Student: The target is chromosome partitioning protein ParA from Brucellaceae: MESIADHLLEGTLKRIVIVSPEGDRVAVGSLRLVRELADRGKRIILIDMTAFGSLGAAMLDGDNLSGITDLLDGQKRLDDVIHNDHFSRAHIMPLGRADPESAMRSADRLPFILDALETVYDFVAIECGASTSRQIDRIADGPVEVIMNILDPDNEAVVRSALDLDQGGYEDVIILMDSAARD

The starting minibinder is: ESFKEEIDKYFDKKGFNKFLKGYREEVFEHAPDNPDIDEDDDGDFLFSLNTYIKILEEALDDFLIFLFFFFN

Co-folded model of the target and the binder:
Amino acid sequence: MESIADHLLEGTLKRIVIVSPEGDRVAVGSLRLVRELADRGKRIILIDMTAFGSLGAAMLDGDNLSGITDLLDGQKRLDDVIHNDHFSRAHIMPLGRADPESAMRSADRLPFILDALETVYDFVAIECGASTSRQIDRIADGPVEVIMNILDPDNEAVVRSALDLDQGGYEDVIILMDSAARD
Amino acid sequence: ESFKEEIDKYFDKKGFNKFLKGYREEVFEHAPDNPDIDEDDDGDFLFSLNTYIKILEEALDDFLIFLFFFFN
Repeated sequence: MESIADHLLEGTLKRIVIVSPEGDRVAVGSLRLVRELADRGKRIILIDMTAFGSLGAAMLDGDNLSGITDLLDGQKRLDDVIHNDHFSRAHIMPLGRADPESAMRSADRLPFILDALETVYDFVAIECGASTSRQIDRIADGPVEVIMNILDPDNEAVVRSALDLDQGGYEDVIILMDSAARD
Repeated sequence: ESFKEEIDKYFDKKGFNKFLKGYREEVFEHAPDNPDIDEDDDGDFLFSLNTYIKILEEALDDFLIFLFFFFN
């Protein structure tokens, strides 16, 4: 974690888009990065856009808290969907409880929400789970750090995601291979 | 494009997956000597997508040479 945190702190980019091709179990590794940045005194928010909201469950003391889907659906306001991590000063916006299909009808609002958050936070991290290059285009169009968080570099999902990002024009992707799950 | 198609074609073969695993172990076991791969004190690895694609290309090329050698 120190090497990737050093890279981000030396850079100028505030938006961090994280993909975890191996699924939600690996996506929780993004918490290590987010907590490292928070422990270095940075104002950071993590947005959980995993399929099942698995990061919210790991960071918060309750399931089904309001989150990004509720904000996009128009059911909640921005200050209603930001929660505190139990183990750091990081903030989290969980997946939320709204119907994903209904929330995605307003997905064009997502870049504006992220831009607004970037005026308040030093870093805005979005964990996208096993999302494809086309699925992240909306939020990765501009000055962003794209991180692929992996455990097993010979996993088929990792290979396919890497090829998909490369074909999708994502040239400056950083791959973080987490040691905690290699055993 | 053709590399991506070749990877898709061969990835489901058990032989390639095992070959790739052996190749990965060799590469990451020697990571301190590889300037393209950064290992921190926790044993996490940091490298670029381009480095990863290069590793996959080399592994596929070696696998195809292996197949040619043992079946000709």

Tutor: None of these binders has been made or tested, so every structure and binding effect is a prediction.

Student: Is the N17H+F28M+L49W variant going to bind the target worse?

Tutor: Yes, far worse in the prediction, with no reliable pose. The binder's Leu49 normally nestles against target Ala162, Leu165, Asp166 and Val173, where tryptophan may be too bulky. But binder Phe28, against target Pro153 and Met177, and the peripheral Asn17 change too, so blame is uncertain.

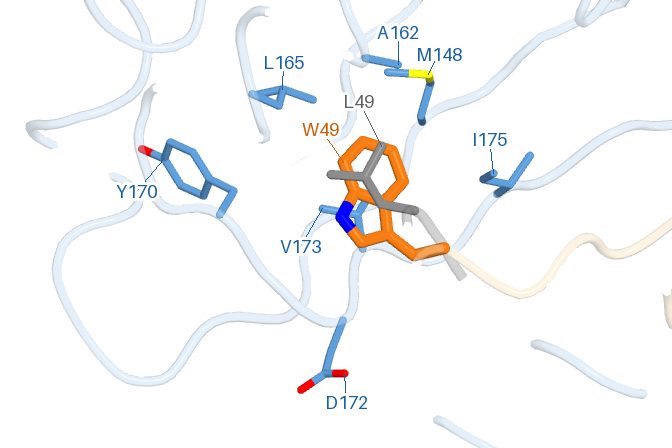
L49W near target Ala162, Leu165 and Val173, with the old side chain gray, the new one orange and target residues blue. Here and below, any dashes link polar atoms that lie close in one sampled model; the discussion ignores those that don't recur across predictions.

Student: If E1M+R24M+F47P went into the binder, would the complex be more or less stable?

Tutor: Much less stable, the prediction says, with no dependable placement. Binder Phe47 pairs its backbone with target Ile175, strand to strand. Proline lacks the amide hydrogen for such pairing, making it my main suspect. Binder Arg24 also gives up its salt bridge to target Asp154, while Glu1 has no lasting contact to lose.

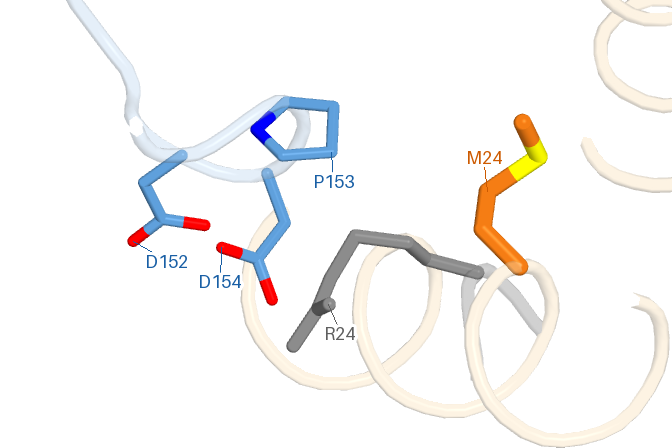
R24M laid onto the earlier design's pose, near target Asp152, Pro153 and Asp154.

Student: So if I introduce D12K+L20K+L46V, does binding go down?

Tutor: Yes, predicted binding drops. Binder Leu46 rests on target Ser3, Ile4, Ile174 and Leu176, whereas the shorter valine only grazes the surface. The binder's new Lys20 forms a salt bridge with target Asp152, but its Arg24 loses the one with Asp154. Binder position 12 merely trades a like-charged target neighbour, Glu156, for another, Arg160.

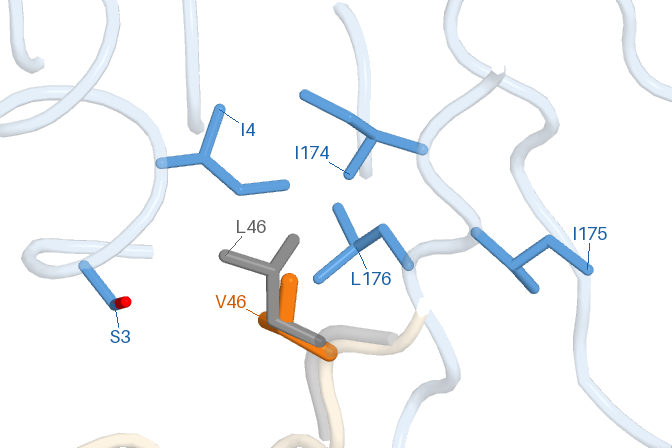
L46V among target Ser3, Ile4, Ile174, Ile175 and Leu176.

Student: Real talk, is F3Y+G43K bad news for binding?

Tutor: Yes, predicted binding suffers badly, and no credible pose emerges. Tyrosine adds a polar hydroxyl where binder Phe3 meets target Leu163. Binder Gly43 hydrogen-bonds through its backbone to target Arg182, and lysine could bring both crowding and repulsion there.

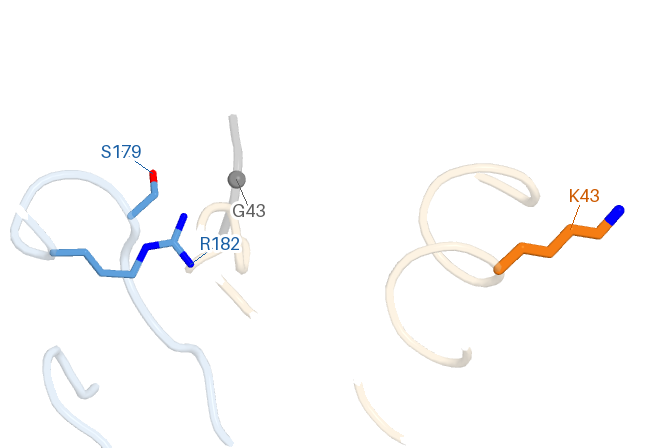
G43K laid onto the earlier design's pose, near target Ser179 and Arg182.

Student: Does F3L+R24M leave the binder's affinity intact?

Tutor: No, predicted affinity actually increases greatly, making this the best design so far. Binder Leu3 keeps the contact with target Leu163. Binder Met24 forgoes arginine's salt bridge and lies against target Pro153 and Asp154. Nonpolar packing may be enough there, though I can't divide the credit. It also suggests R24M wasn't the trouble when it accompanied F47P.

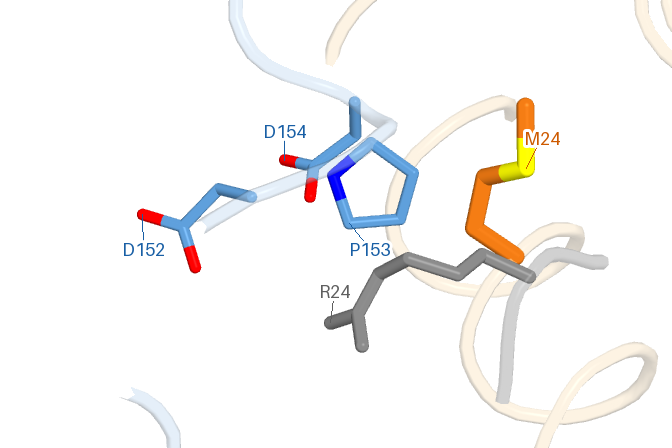
R24M beside target Asp152, Pro153 and Asp154.

Student: Building on that, is the L3I+K4Y+L49Y variant going to bind worse?

Tutor: Yes, it's predicted to be worse. Binder Ile3 hardly reaches target Leu163, while Tyr4 keeps lysine's contacts. Binder Tyr49 gains hydrogen bonds to target Ala162 and Asp166 but loses Leu165, and binder Ile53 comes off Ala162. The new bonds apparently don't repay the lost packing.

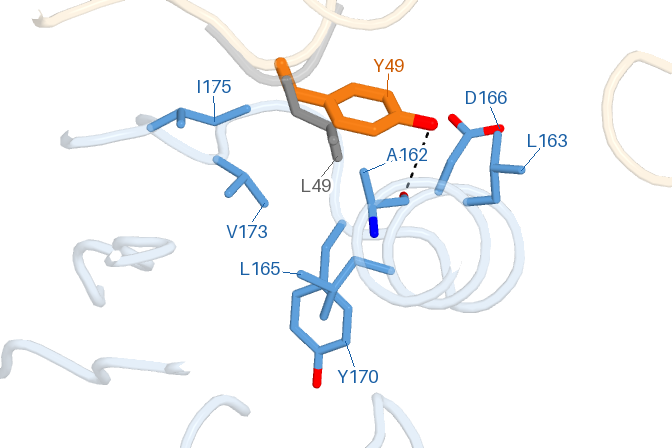
L49Y near target Ala162, Leu165, Asp166 and Val173.

Student: With P35D+F45Y+F66Y, would the complex be more or less stable?

Tutor: About equally stable in the prediction, so these swaps aren't kept. Binder positions 35 and 66 make no lasting target contact, before or after. Binder Tyr45 preserves phenylalanine's backbone pairing and packing with target Met177, and touches Ser179 without evident benefit.

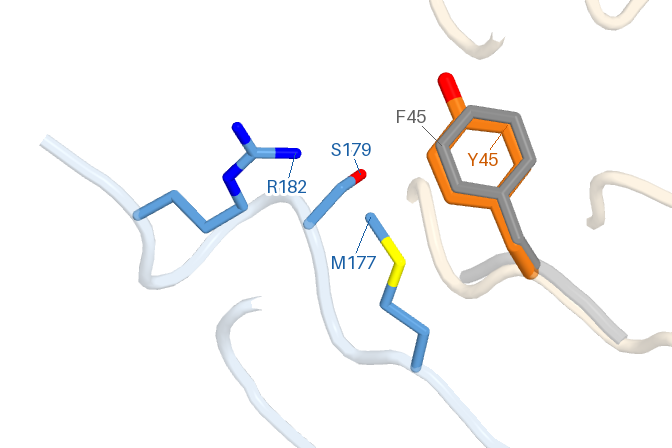
F45Y near target Met177, Ser179 and Arg182.

Student: If I introduce D8Q+N50H+I53R, does binding go down?

Tutor: Yes, predicted binding drops steeply, leaving no reliable pose. Glutamine removes the charge behind binder Asp8's salt bridge with target Arg160. Arginine puts a long, charged chain where binder Ile53 fits against target Ala162, Leu163 and Asp166. Either could matter, perhaps more than replacing binder Asn50, which only skims the target.

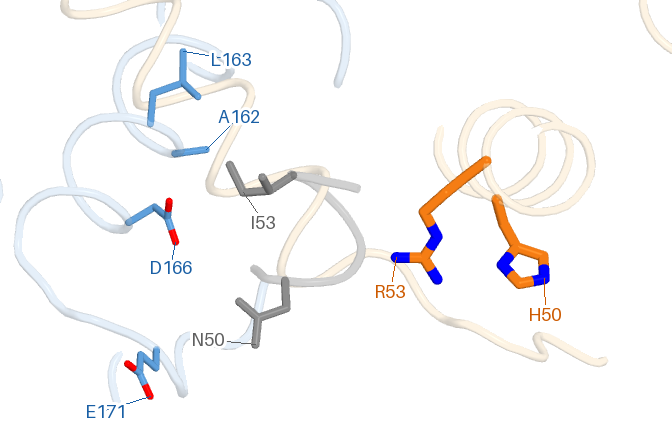
I53R and N50H laid onto the earlier design's pose, near target Ala162, Leu163, Asp166 and Glu171.

Student: Is D40H+G43Y bad news for binding?

Tutor: Yes, very bad news in the prediction, which finds no convincing placement. Binder Asp40 hydrogen-bonds to the backbone of target Met1 and Glu2, which histidine may not manage. Binder Gly43, here bonded through its backbone to target Ser179, may have no room for a ring.

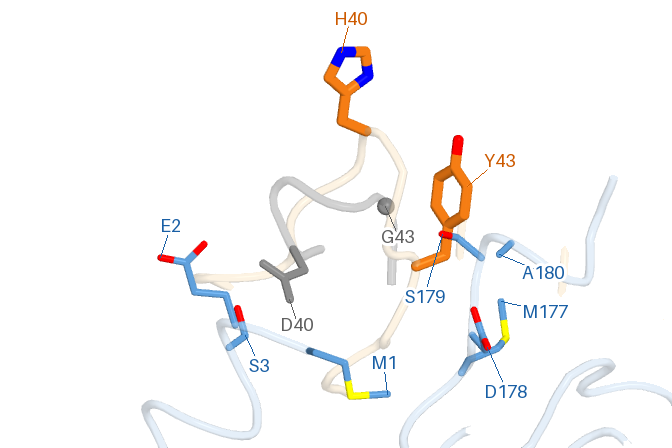
D40H and G43Y laid onto the earlier design's pose, near target Met1, Glu2, Ser3 and Ser179.

Student: Does L49Y+I53D leave affinity intact?

Tutor: No, predicted affinity plunges, with no trustworthy pose. Both binder positions normally pack against the target helix around Ala162 and Asp166. The earlier Tyr49 variant still docked, so I suspect Asp53, which replaces a hydrophobic side chain with an acid that could repel target Asp166.

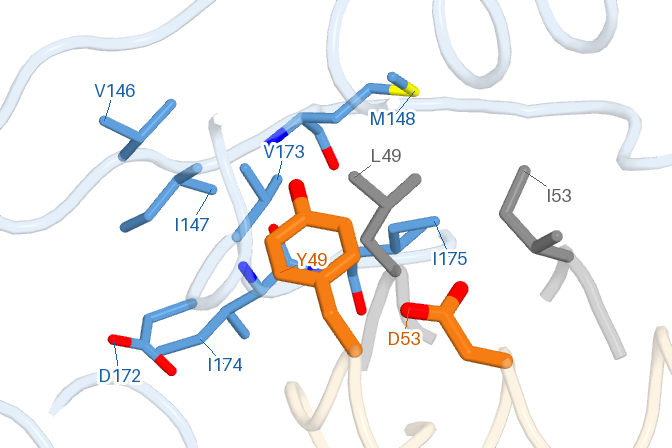
L49Y and I53D laid onto the earlier design's pose, with target Val173, Ile174 and Ile175 among the residues drawn.

Student: Is the D44T+F45H+I53L variant going to bind worse?

Tutor: No, it's predicted to bind better, and becomes the best design so far. Binder Asp44 has a salt bridge to target Arg32 and hydrogen bonds to Ser179, but sits near the like-charged Asp178. Threonine gives those up, keeps the bond to target Met1's backbone, and packs against Met1 and Asp178. Binder His45 still pairs with target Met177, and Leu53 still covers target Ala162 and Asp166. Relieved repulsion is a plausible explanation, though no swap is isolated.

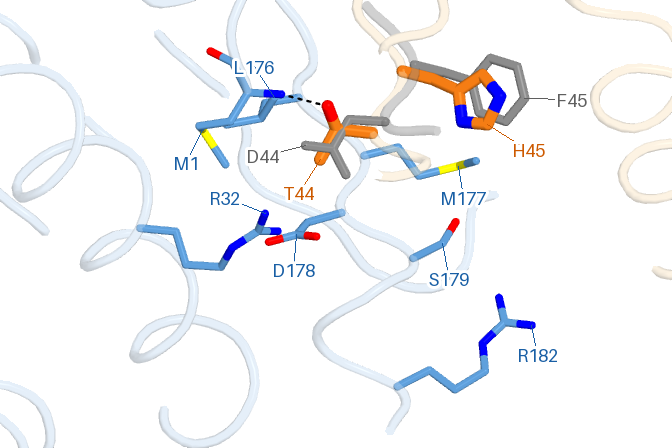
D44T and F45H near target Met1, Arg32, Met177, Asp178 and Ser179.

Student: If K9Y+T44D+L46M went into that design, would the complex be more or less stable?

Tutor: Less stable, as modelled. Binder Asp44 recovers its salt bridge to target Arg32, along with its unfavorable neighbour, Asp178. Binder Met46 lacks leucine's contact with target Leu176, and Phe47 slips off target Met177. Binder position 9 has no steady contact either way.

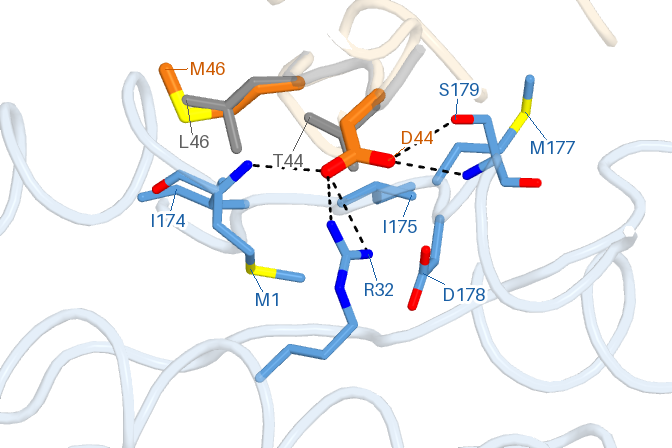
T44D and L46M near target Met1, Arg32, Ile174 and Asp178.

Student: So if I introduce D8Q+K21A+L53Q, does binding go down?

Tutor: Yes, it's predicted to drop. Binder Gln8 loses the salt bridge to target Arg160, while Ala21 still touches target Asp154. Binder Gln53 keeps target Asp166 but leaves Ala162, and Leu49 loses target Leu165. Both charge pairing and nonpolar coverage seem to suffer.

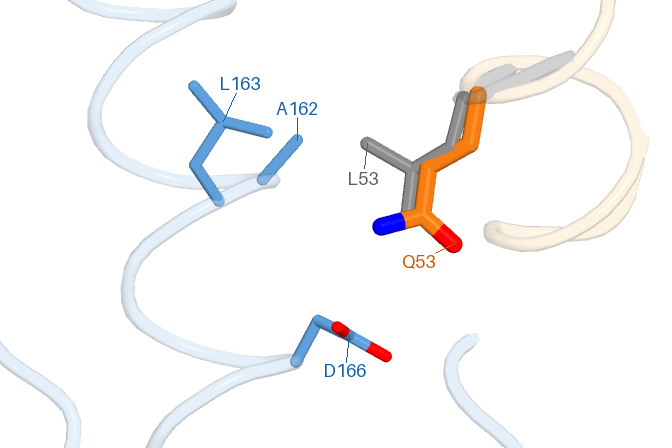
L53Q near target Ala162, Leu163 and Asp166.

Student: Real talk, is N34D+T44D bad news for binding?

Tutor: Yes, predicted binding suffers. Binder position 34 makes no steady target contact, so suspicion falls on Asp44. It regains its polar bonds but again sits by target Asp178, and binder Asp41 now lies near target Glu2. Binder Asp42 and Phe47 also lose contacts with target Met1 and Met177, respectively. A salt bridge apparently can't offset such acidic surroundings.

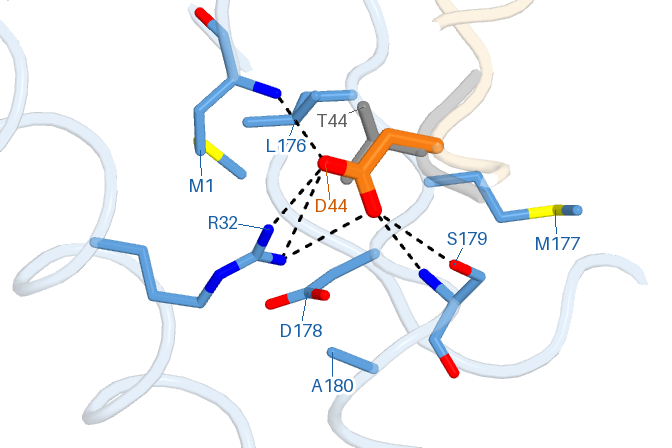
T44D near target Met1, Arg32, Asp178 and Ser179.

Student: Does I7G+L20V+L49I leave affinity intact?

Tutor: No, predicted affinity falls sharply. Glycine erases binder Ile7's packing against target Val159 and Leu163, and may loosen the first helix, since binder Leu3, Lys4 and Asp8 all lose contacts. Binder Val20 scarcely reaches target Asp154. Binder Ile49 keeps the backbone pairing with target Val173 but trades Leu165 and Asp166 for Ile175.

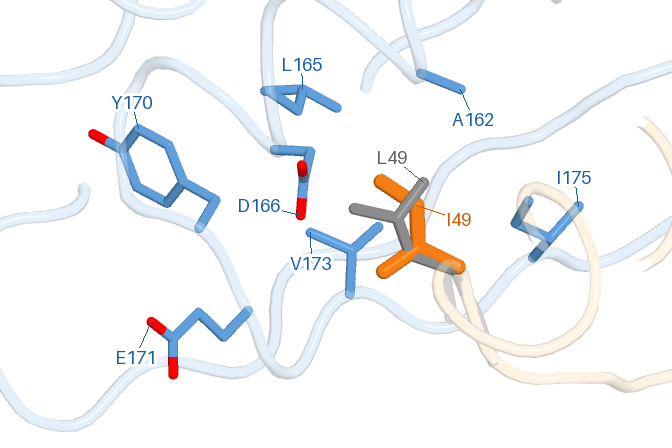
L49I near target Ala162, Leu165, Asp166, Val173 and Ile175.

Student: Is the D8Y+H45V+Y52W variant going to bind worse?

Tutor: Yes, far worse by prediction. Binder Tyr8 can't form the salt bridge with target Arg160, although Val45 preserves the pairing with target Met177. Binder Tyr52 fits among target Pro153, Val158, Val159, Ala162 and Ile175. Tryptophan keeps the hydrogen bond to Pro153's backbone but loses packing on Pro153 and Val158, suggesting the larger ring fits poorly.

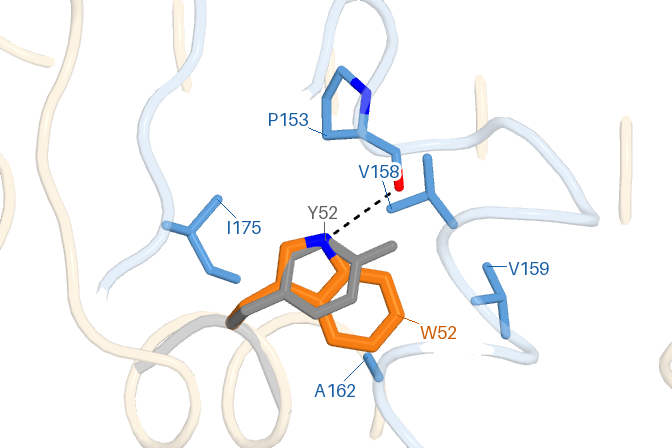
Y52W among target Pro153, Val158, Val159, Ala162 and Ile175.

Student: Would D8E+D12N+L56F make the complex more or less stable?

Tutor: The prediction is less stable, and the contacts don't explain it well. Binder Glu8 keeps the salt bridge to target Arg160, Asn12 turns repulsion from target Glu156 into a hydrogen bond, and Phe56 still meets target Val159. The only visible loss is binder Lys4's contact with target Gln167.

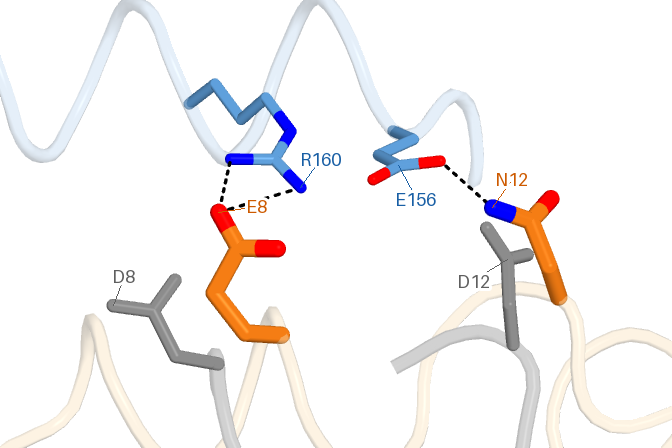
D8E and D12N near target Glu156 and Arg160.

Student: If I introduce F11K+F47K+Y52F, does binding go down?

Tutor: Yes, predicted binding drops heavily, with no reliable pose. Lysines replace binder Phe11, which rests on target Glu156, and Phe47, which covers target Ile175 and Met177. Charge probably suits that latter hydrophobic patch badly. Binder Phe52 also lacks the hydroxyl for bonding to target Pro153's backbone.

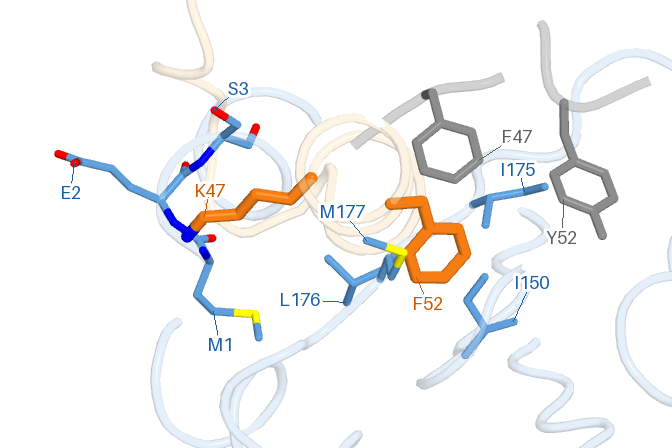
Y52F and F47K laid onto the earlier design's pose, near target Ile150, Ile175, Leu176 and Met177.

Student: Which design comes out best overall?

Tutor: The one carrying F3L+R24M+D44T+F45H+I53L, with a confidently modelled interface and far better predicted binding than the start: ESLKEEIDKYFDKKGFNKFLKGYMEEVFEHAPDNPDIDEDDDGTHLFSLNTYLKILEEALDDFLIFLFFFFN

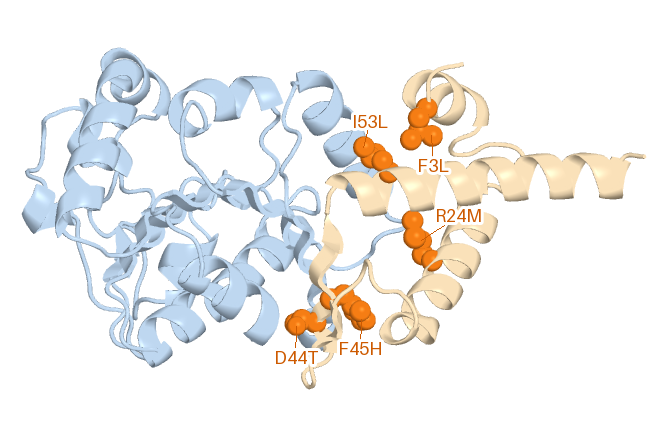
The whole final complex, with the target pale blue, the binder pale orange and side chains that differ from the start as orange spheres.

Student: What does this target want from a binder?

Tutor: The predictions favor backbone pairing from binder residues 45, 47 and 49 to target Met177, Ile175 and Val173, backed by fitted hydrophobic side chains: Leu46, Phe47 and Leu49. Binder position 45 is more forgiving, accepting phenylalanine, tyrosine or histidine.

Along the target helix around Val159, Ala162 and Leu163, they favor aliphatic binder residues at 3, 7, 53 and 56, with Asp8 facing target Arg160. Binder Tyr52 supplies both packing and a hydrogen bond, and Met24 and Phe28 cover target Pro153. Near the target's N-terminus, they favor binder Asp40, a small Gly43 and an uncharged Thr44.

Since swaps always come in groups, the warnings are inferences. On the binder, avoid proline or charge at 47, bulky rings at 49, polar or charged residues at 53, shortened side chains at 7 and 46, and an acid at 44 beside target Asp178. Extra polar bonds are not predicted to help when they cost packing or bring like charges together.